The target is a YhcH/YjgK/YiaL family protein from Arcobacteraceae.

Target sequence: MAIFGKLEEVKKQINNKAFQIAFDYLQNISDDFETIDENECIKEMLSEDIFVLKQAYTTKERSDCFFESHRKYVDVQFMVKGDEYMDVSCIESLKVIKEYDDKTDFIKYEGKENDISKLLIKEKELAIFYPSDAHQPCIKTTQKELVYKAVIKIPLELVKN

Starting minibinder sequence: MEGTAKIEYKDKTVTIRYRAPEPDKPFVAQVLVDGEVVTFYLYLNENKVEAYDADGDLVEVLTR

Structure prediction before any mutation:
Amino acid sequence: MAIFGKLEEVKKQINNKAFQIAFDYLQNISDDFETIDENECIKEMLSEDIFVLKQAYTTKERSDCFFESHRKYVDVQFMVKGDEYMDVSCIESLKVIKEYDDKTDFIKYEGKENDISKLLIKEKELAIFYPSDAHQPCIKTTQKELVYKAVIKIPLELVKN
Amino acid sequence: MEGTAKIEYKDKTVTIRYRAPEPDKPFVAQVLVDGEVVTFYLYLNENKVEAYDADGDLVEVLTR
Repeated sequence: MAIFGKLEEVKKQINNKAFQIAFDYLQNISDDFETIDENECIKEMLSEDIFVLKQAYTTKERSDCFFESHRKYVDVQFMVKGDEYMDVSCIESLKVIKEYDDKTDFIKYEGKENDISKLLIKEKELAIFYPSDAHQPCIKTTQKELVYKAVIKIPLELVKN
Repeated sequence: MEGTAKIEYKDKTVTIRYRAPEPDKPFVAQVLVDGEVVTFYLYLNENKVEAYDADGDLVEVLTR
């Protein structure tokens, strides 16, 4: 089940060690994002199995986006600079257009504009997506803008109850 | 340990900067290239890179 909100509020409600590693990193995330251009990615290991991907990109029209999900990892997506919509839906309500690919840990679903939850994730806010939470991120707010995002990947086994 | 991989993916240069790599495991990074998700596997011990397009197909790449 997807979780979203301000970092400071979300971290108070989640007591898991793997999530706390992610939240501590995000709370102290450095200014080196200003040196990232589009088509650049910084990958950093936070522990043996937890890592962060940091990118800059221009947001898109919702109609140019698609839903995706993962099986091996839980996503913690944090907006370092700028805002975007991240639509969310249960995977069972979506039409699969690319089946699970073990090499990419990726399922692609047809994009959808209705009968879905549209989450505005603002600067310094985050969303957490479990394998059952399909998400359609990268959607512009009022106009296409350059945003800076950190995505922390946490192995599902570290956050199972 | 830090490093940089510059990868020619189709007609674009993709730059992946990495910190604290685990040399016995591939570094996997998903990067938006012209709005398409591309998955890169960096095999640092072998000096090798693989790229998979959004369809999961391997794409030939060059490292710089």

All structures and effects described here are computed predictions, and real binding may differ.

The first trial mutates the binder from V to L at position 14, I to T at position 16 and V to E at position 33. The variant's predicted affinity probably sinks below that of the starting design, which remains the current lead. Originally V14 and V33 only graze the target's N39, and I16 its C41, yet the variant has no reliable placement. Such faint contacts do not explain the loss.

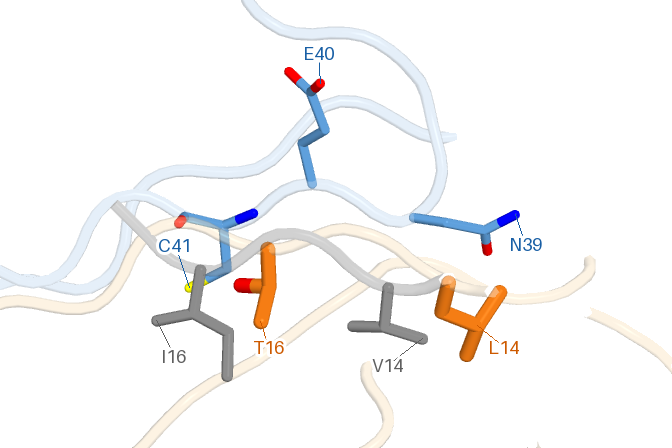
Binder mutations I to T at position 16 and V to L at position 14, overlaid on the earlier pose near target N39, E40 and C41, with old side chains gray, new ones orange and target residues blue. Dashes in these pictures mark polar contacts in a single prediction; a bond that most other predictions lack is treated as absent in the text.

It would seem that K to V at position 12, with V to P at position 37, leaves predicted affinity higher. On the binder's second strand, K12 has no lasting contact, whereas V12 rests against the target's N39. On the fourth, P37 keeps valine's contact with target F106 and adds F66, plausibly because proline's ring sits well against aromatic rings. Binder R17 and E36 gain salt bridges to target E40 and K60, and the backbone of binder D34 hydrogen-bonds to target N39. Both mutations pass into the current lead.

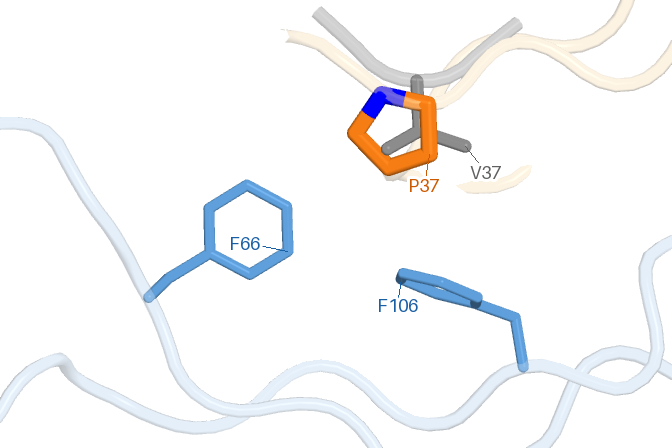
V to P at binder position 37, with target F66 and F106.

The next trial introduces V to E at position 12 and P to I at position 37. Predicted affinity for the target worsens sharply. The contacts of V12 with target N39, and of P37 with target F66 and F106, give way to an uncertain complex. A glutamate so near the target's acidic E40 may be unwelcome.

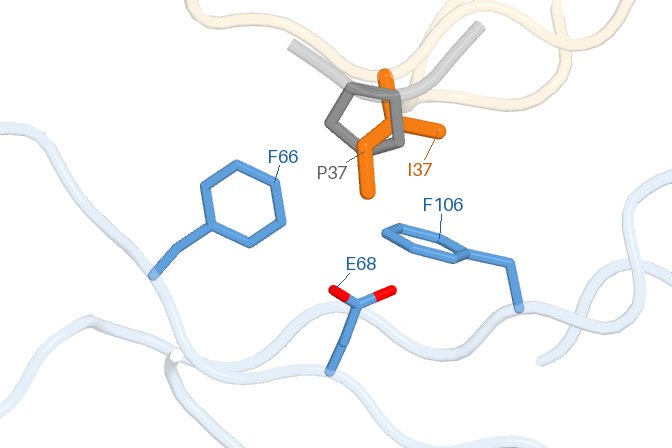
P to I at binder position 37, with target F66, E68 and F106.

With R to Y at position 19 and A to V at position 29, modelled affinity probably falls far below the current lead's. Binder R19 pairs its backbone with target K43 and forms a salt bridge with E44, while A29 lies just within reach of target K43 and L53. The variant finds no dependable position. Tyrosine cannot supply the charge, and valine may crowd the interface, so either could be responsible.

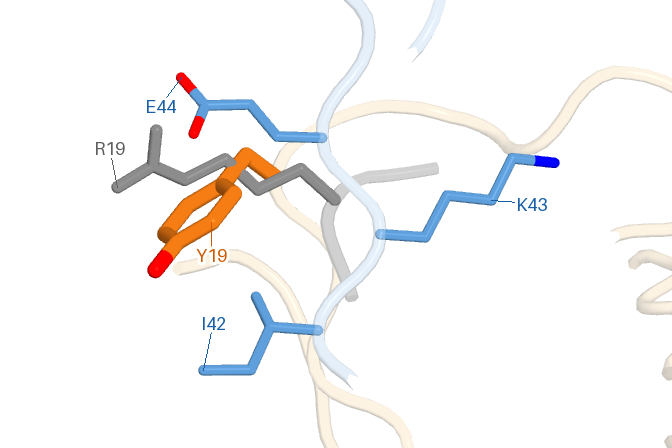
R to Y at binder position 19, with target I42, K43 and E44.

Taken alone, P to I at position 37 appears to leave predicted affinity lower. Isoleucine still meets target F106 but loses F66. Binder Q30 and D55 gain backbone hydrogen bonds to target Q55 and K98, but L32 loses its bond to target Q55, D34 its bond to N39 and E36 its salt bridge to K60. Proline may therefore help hold the preceding loop in shape. The milder loss here also suggests that E12 added to the earlier decline.

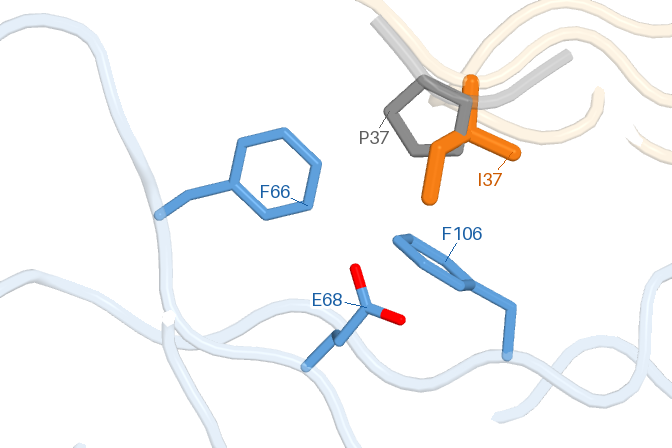
P to I at binder position 37, beside target F66, E68 and F106.

Another trial combines G to L at position 35 with A to V at position 54. Computed affinity drops steeply. Both are binder loop positions: G35 makes a backbone hydrogen bond to target K60, and A54 skims target F66, F106 and K108. No convincing complex emerges, perhaps because the turn needs glycine's flexibility or because these sites lack room.

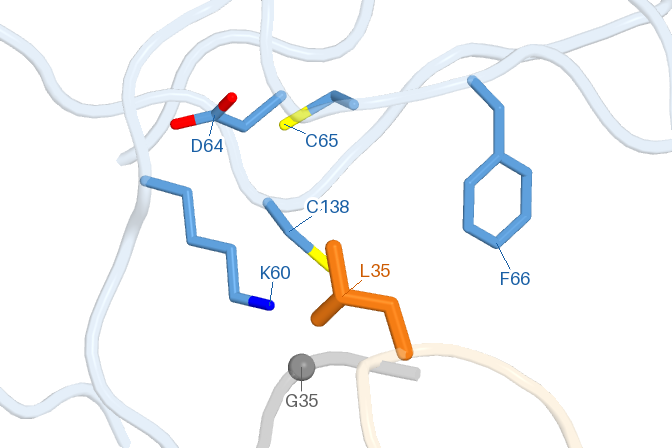
G to L at binder position 35, with target K60, D64, C65, F66 and C138.

A variant with V to N at position 12, F to D at position 27 and V to A at position 31 probably slips below the current lead in predicted affinity. N12 hydrogen-bonds to target N39, and D27 replaces a nonpolar contact with target K43 by a salt bridge. However, A31 only brushes target C41, where valine sat closely, and binder T15 and L32 lose backbone hydrogen bonds to target N39 and Q55. The new polar contacts seem not to compensate for this loosening.

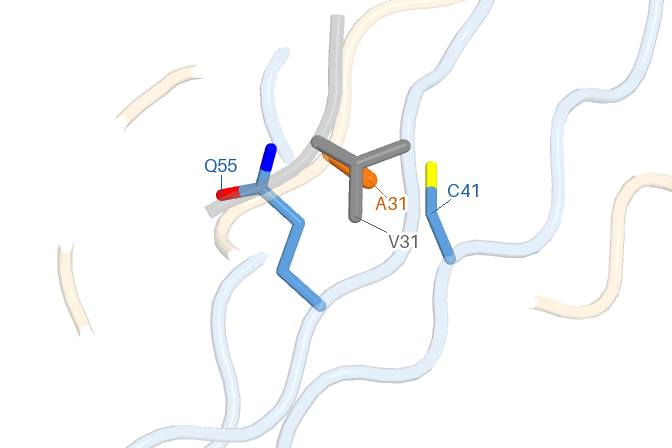
V to A at binder position 31, with target C41 and Q55.

It would seem that G to Q at position 35, with D to Y at position 55, leaves expected affinity much lower. In the current lead, G35 bonds to target K60, while D55 lies against target K98 and forms a salt bridge with K108. The variant cannot be placed with confidence. It gives up both the glycine and a negative charge suited to those lysines, and their effects cannot be separated.

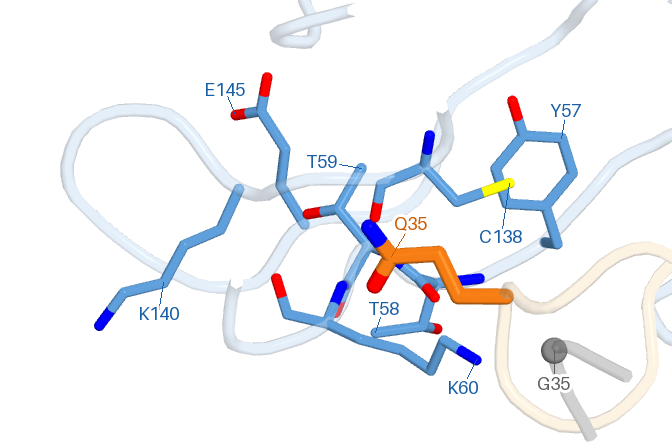
G to Q at binder position 35, overlaid on the earlier pose, with target Y57, T58, T59, K60, C138, K140 and E145.

The following trial changes only Y to Q at position 52. Predicted affinity worsens greatly. From the binder's fifth strand, Y52 lies against the target loop residues K103 and T104, and with glutamine no well-defined complex remains. The broad ring probably offers the lysine's hydrocarbon chain a surface that a flexible amide cannot, and it may also support the binder's fold.

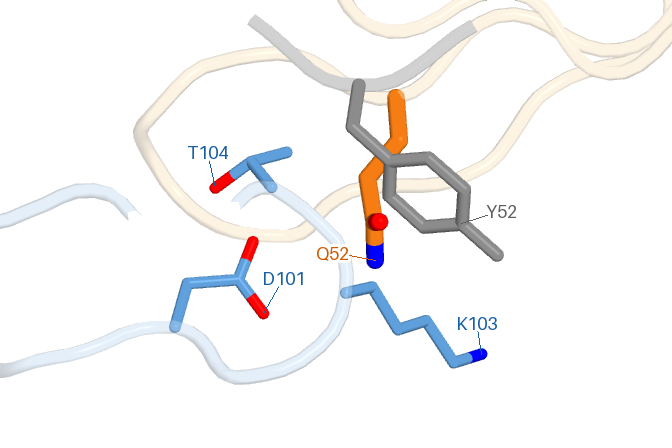
Y to Q at binder position 52, with target D101, K103 and T104.

With V to I at position 33 and P to T at position 37, computed affinity probably sinks below the current lead's. V33 has only a glancing contact with target N39, whereas P37 engages target F66 and F106. The variant's placement is uncertain. A less favorable fit of threonine against those rings is plausible, though I33 may contribute.

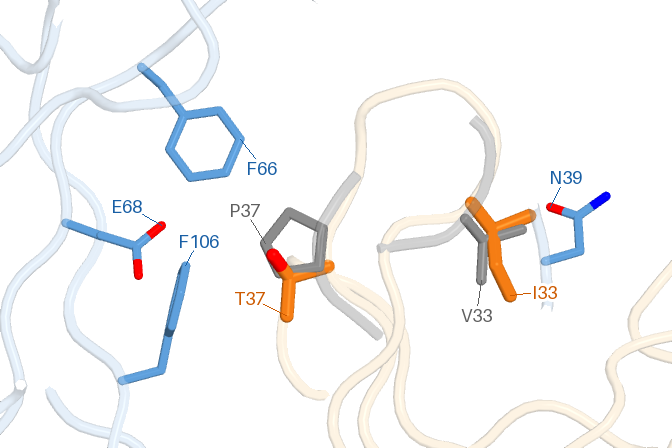
P to T at binder position 37 and V to I at position 33, with target N39, F66, E68 and F106.

Together, T to V at position 15, F to Y at position 27 and A to E at position 29 appear to leave predicted affinity far lower. Binder T15 pairs its backbone with target N39 and C41 and touches E40, F27 leans on target K43, and A29 is close to target K43 and L53. The variant has no settled arrangement. Burying a charge at position 29 could be costly, but no mutation is isolated.

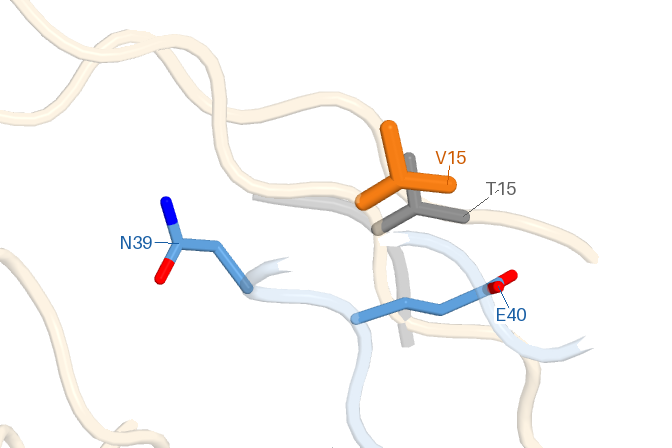
T to V at binder position 15, with target N39 and E40.

Next come K to G at position 10, A to V at position 29 and L to E at position 32. Modelled affinity declines severely, and the binder's position becomes unclear. K10 has no persistent target contact and A29 only slight ones, but L32 makes a backbone hydrogen bond to target Q55 and nestles against Y57. Glutamate is probably a poor partner for that ring, although V29 has also appeared in an earlier large loss.

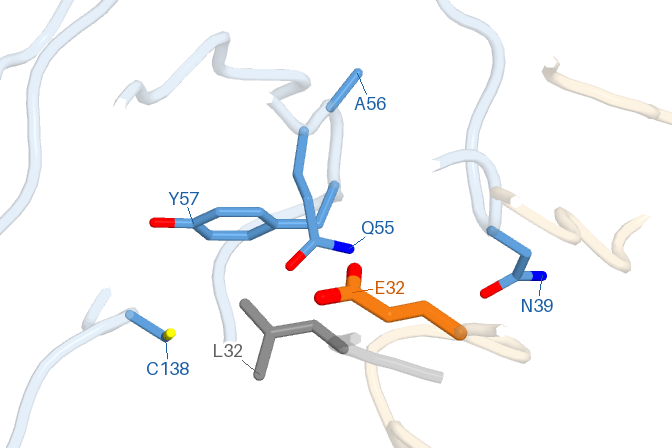
L to E at binder position 32, overlaid on the earlier pose, with target N39, Q55, A56, Y57 and C138.

The variant with P to A at position 37 and Y to Q at position 52 probably falls well below the current lead in predicted affinity. It replaces the rings that meet target F66 and F106 on one side and K103 and T104 on the other, and yields no credible complex. Since Q52 alone causes a large loss, little can be learned about A37.

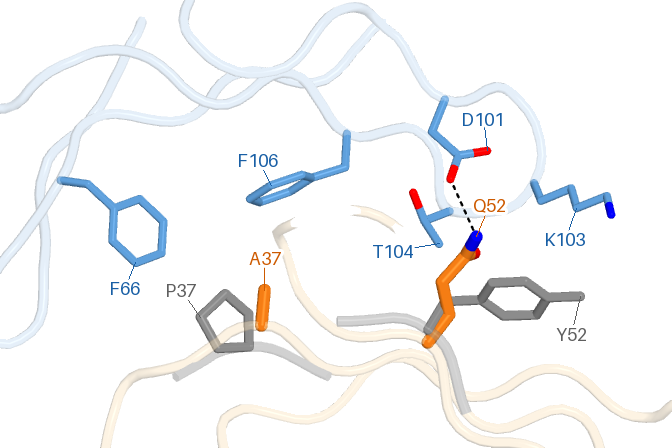
Y to Q at binder position 52 and P to A at position 37, with target F66, D101, K103, T104 and F106.

It would seem that I to Y at position 16, with Q to K at position 30, leaves computed affinity much lower. I16 scarcely reaches target C41, while Q30 rests on target F106, and the variant has no secure placement. Lysine may be repelled by the target's nearby K153, or tyrosine may be too bulky for its strand.

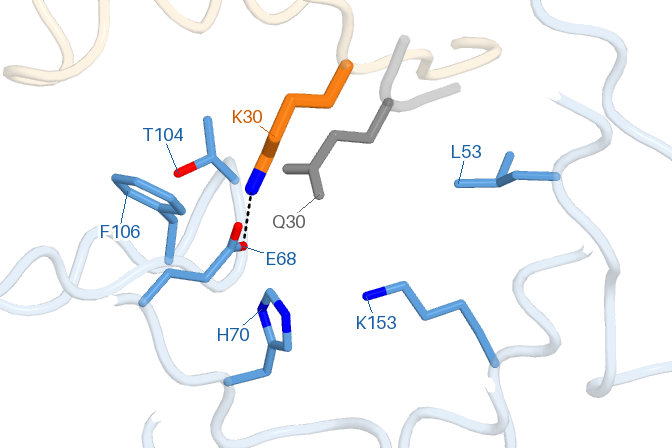
Q to K at binder position 30, with target L53, E68, H70, T104, F106 and K153.

A further trial makes E to Q at position 36, P to V at position 37 and Y to V at position 52. Expected affinity worsens markedly, with no trustworthy complex. The mutations remove the charge that pairs with target K60, the proline beside target F66 and F106, and the ring against target K103 and T104. Any of these could matter.

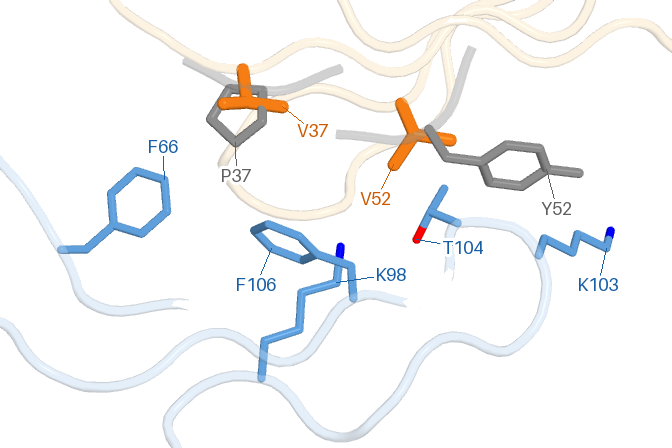
P to V at binder position 37 and Y to V at position 52, with target F66, K98, K103, T104 and F106.

With F to S at position 27, predicted affinity probably rises far above the current lead's. On the binder's third strand, phenylalanine merely leans on target K43, whereas serine hydrogen-bonds to it. The gain comes even though binder R17 and E36 lose their salt bridges to target E40 and K60. A small polar group seems to suit this lysine better than a bulky ring, which hints that the earlier loss with D27 arose from its companion mutations. S27 joins V12 and P37 in the current lead.

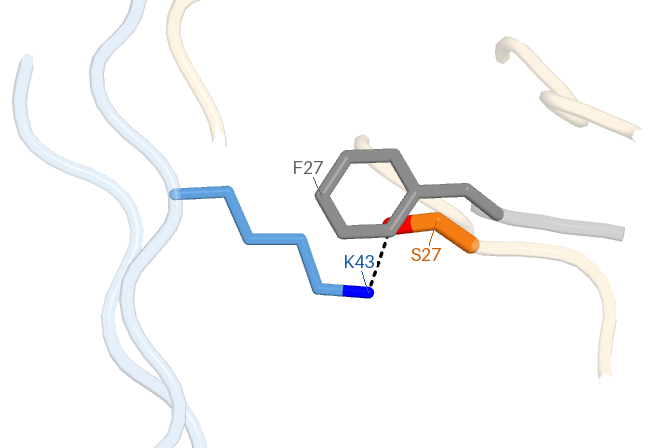
F to S at binder position 27, with target K43.

Together, P to F at position 21, V to F at position 28 and L to I at position 32 seem to leave modelled affinity far lower. F21 loses proline's faint contact with target M45. F28 keeps the backbone hydrogen bond to target K43 and newly reaches F51 and T104. I32 still touches target Y57 but loses the backbone bond to Q55. Binder V12 and D34 also disengage from target N39, and Q30 from F106, so the losses elsewhere may outweigh what F28 adds.

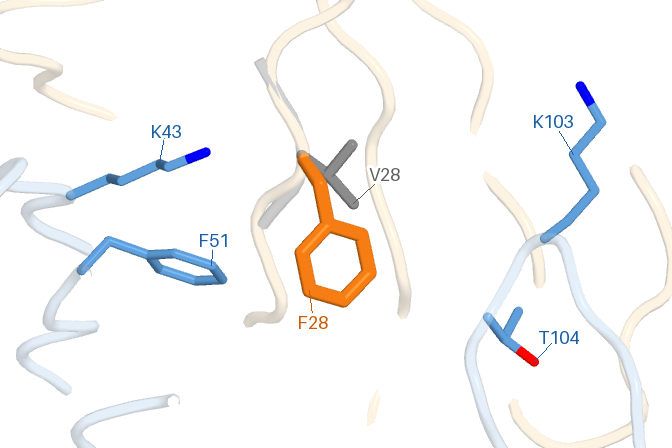
V to F at binder position 28, with target K43, F51, K103 and T104.

Another variant carries V to I at position 12, V to M at position 31 and D to M at position 55. Predicted affinity falls sharply. The valines fit against target N39 and C41, and D55 sits at target K98 and K108, but the variant's binding mode is unresolved. Crowding and the loss of charge are both possible causes.

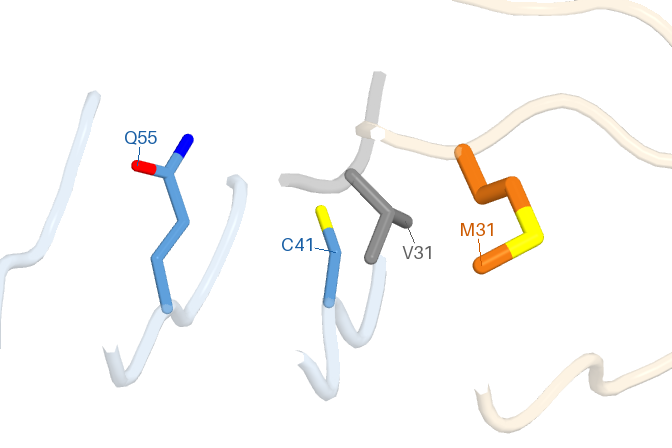
V to M at binder position 31, with target C41 and Q55.

With V to F at position 28, Y to W at position 41 and G to Q at position 56, computed affinity probably rises above the current lead's. F28 again reaches target F51 and T104. W41 keeps tyrosine's hydrogen bond to the backbone of target K103, though not its close packing there. Whereas G56 hardly meets target D101 and T104, Q56 lies against T104 and hydrogen-bonds to the backbone of E99, D101 and F106, as suits an amide that both donates and accepts. The salt bridges of binder R17 and E36 return, and L32 gains contact with target C138. All three mutations are kept, though none can be credited alone.

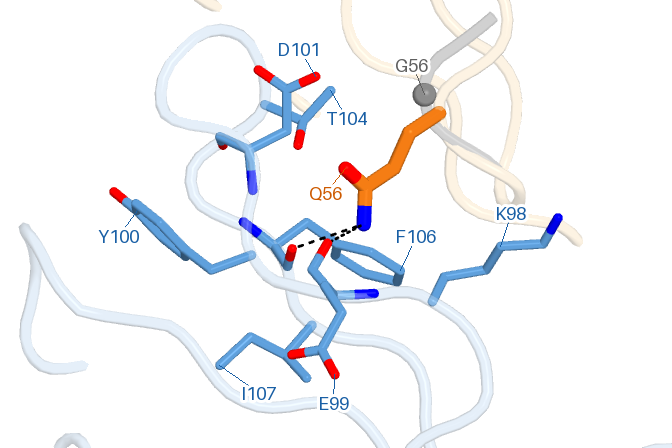
G to Q at binder position 56, with target K98, E99, Y100, D101, T104, F106 and I107.

This variant is the best design overall, with a confidently modelled interface and predicted affinity far above the starting design's. It carries the new residues V12, S27, F28, P37, W41 and Q56.

Final sequence: MEGTAKIEYKDVTVTIRYRAPEPDKPSFAQVLVDGEPVTFWLYLNENKVEAYDADQDLVEVLTR

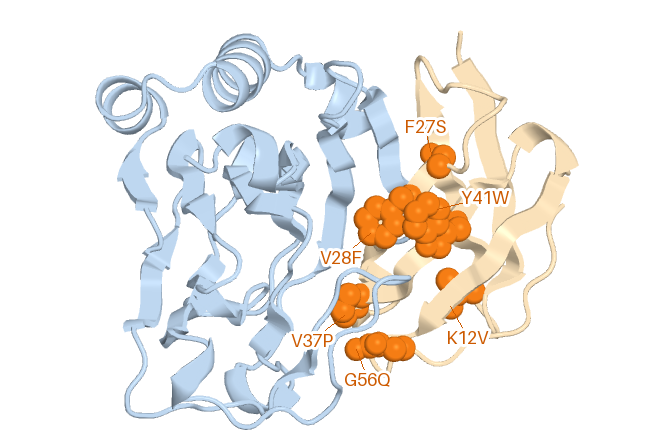
The final complex, with the target pale blue, the binder pale orange and the side chains that differ from the start as orange spheres.

For this target, the predictions favor a binder whose second strand pairs its backbone with target N39, C41 and K43, through T15, R17 and R19. The arginines complement the target's acidic D32, E40 and E44, while binder E36, E50 and D55 answer target K60, K103 and K108. The best-supported side chains, each tested alone, are a small polar serine at position 27 for target K43, proline at 37 for target F66 and F106, and tyrosine at 52 for target K103 and T104.

Evidence from combined mutations is less certain. It favors valine at 12 and 31 against target N39 and C41, leucine at 32 against target Y57, an aromatic ring at 28 towards target F51, tryptophan at 41 for the backbone of target K103, and glutamine at 56 for the backbone around target D101. The predictions disfavor phenylalanine at 27, isoleucine at 37 and glutamine at 52. More tentatively, they counsel against enlarging the binder's A29 or G35, placing glutamate at 12 or 32 or lysine at 30, and removing the charge at 19 or 55.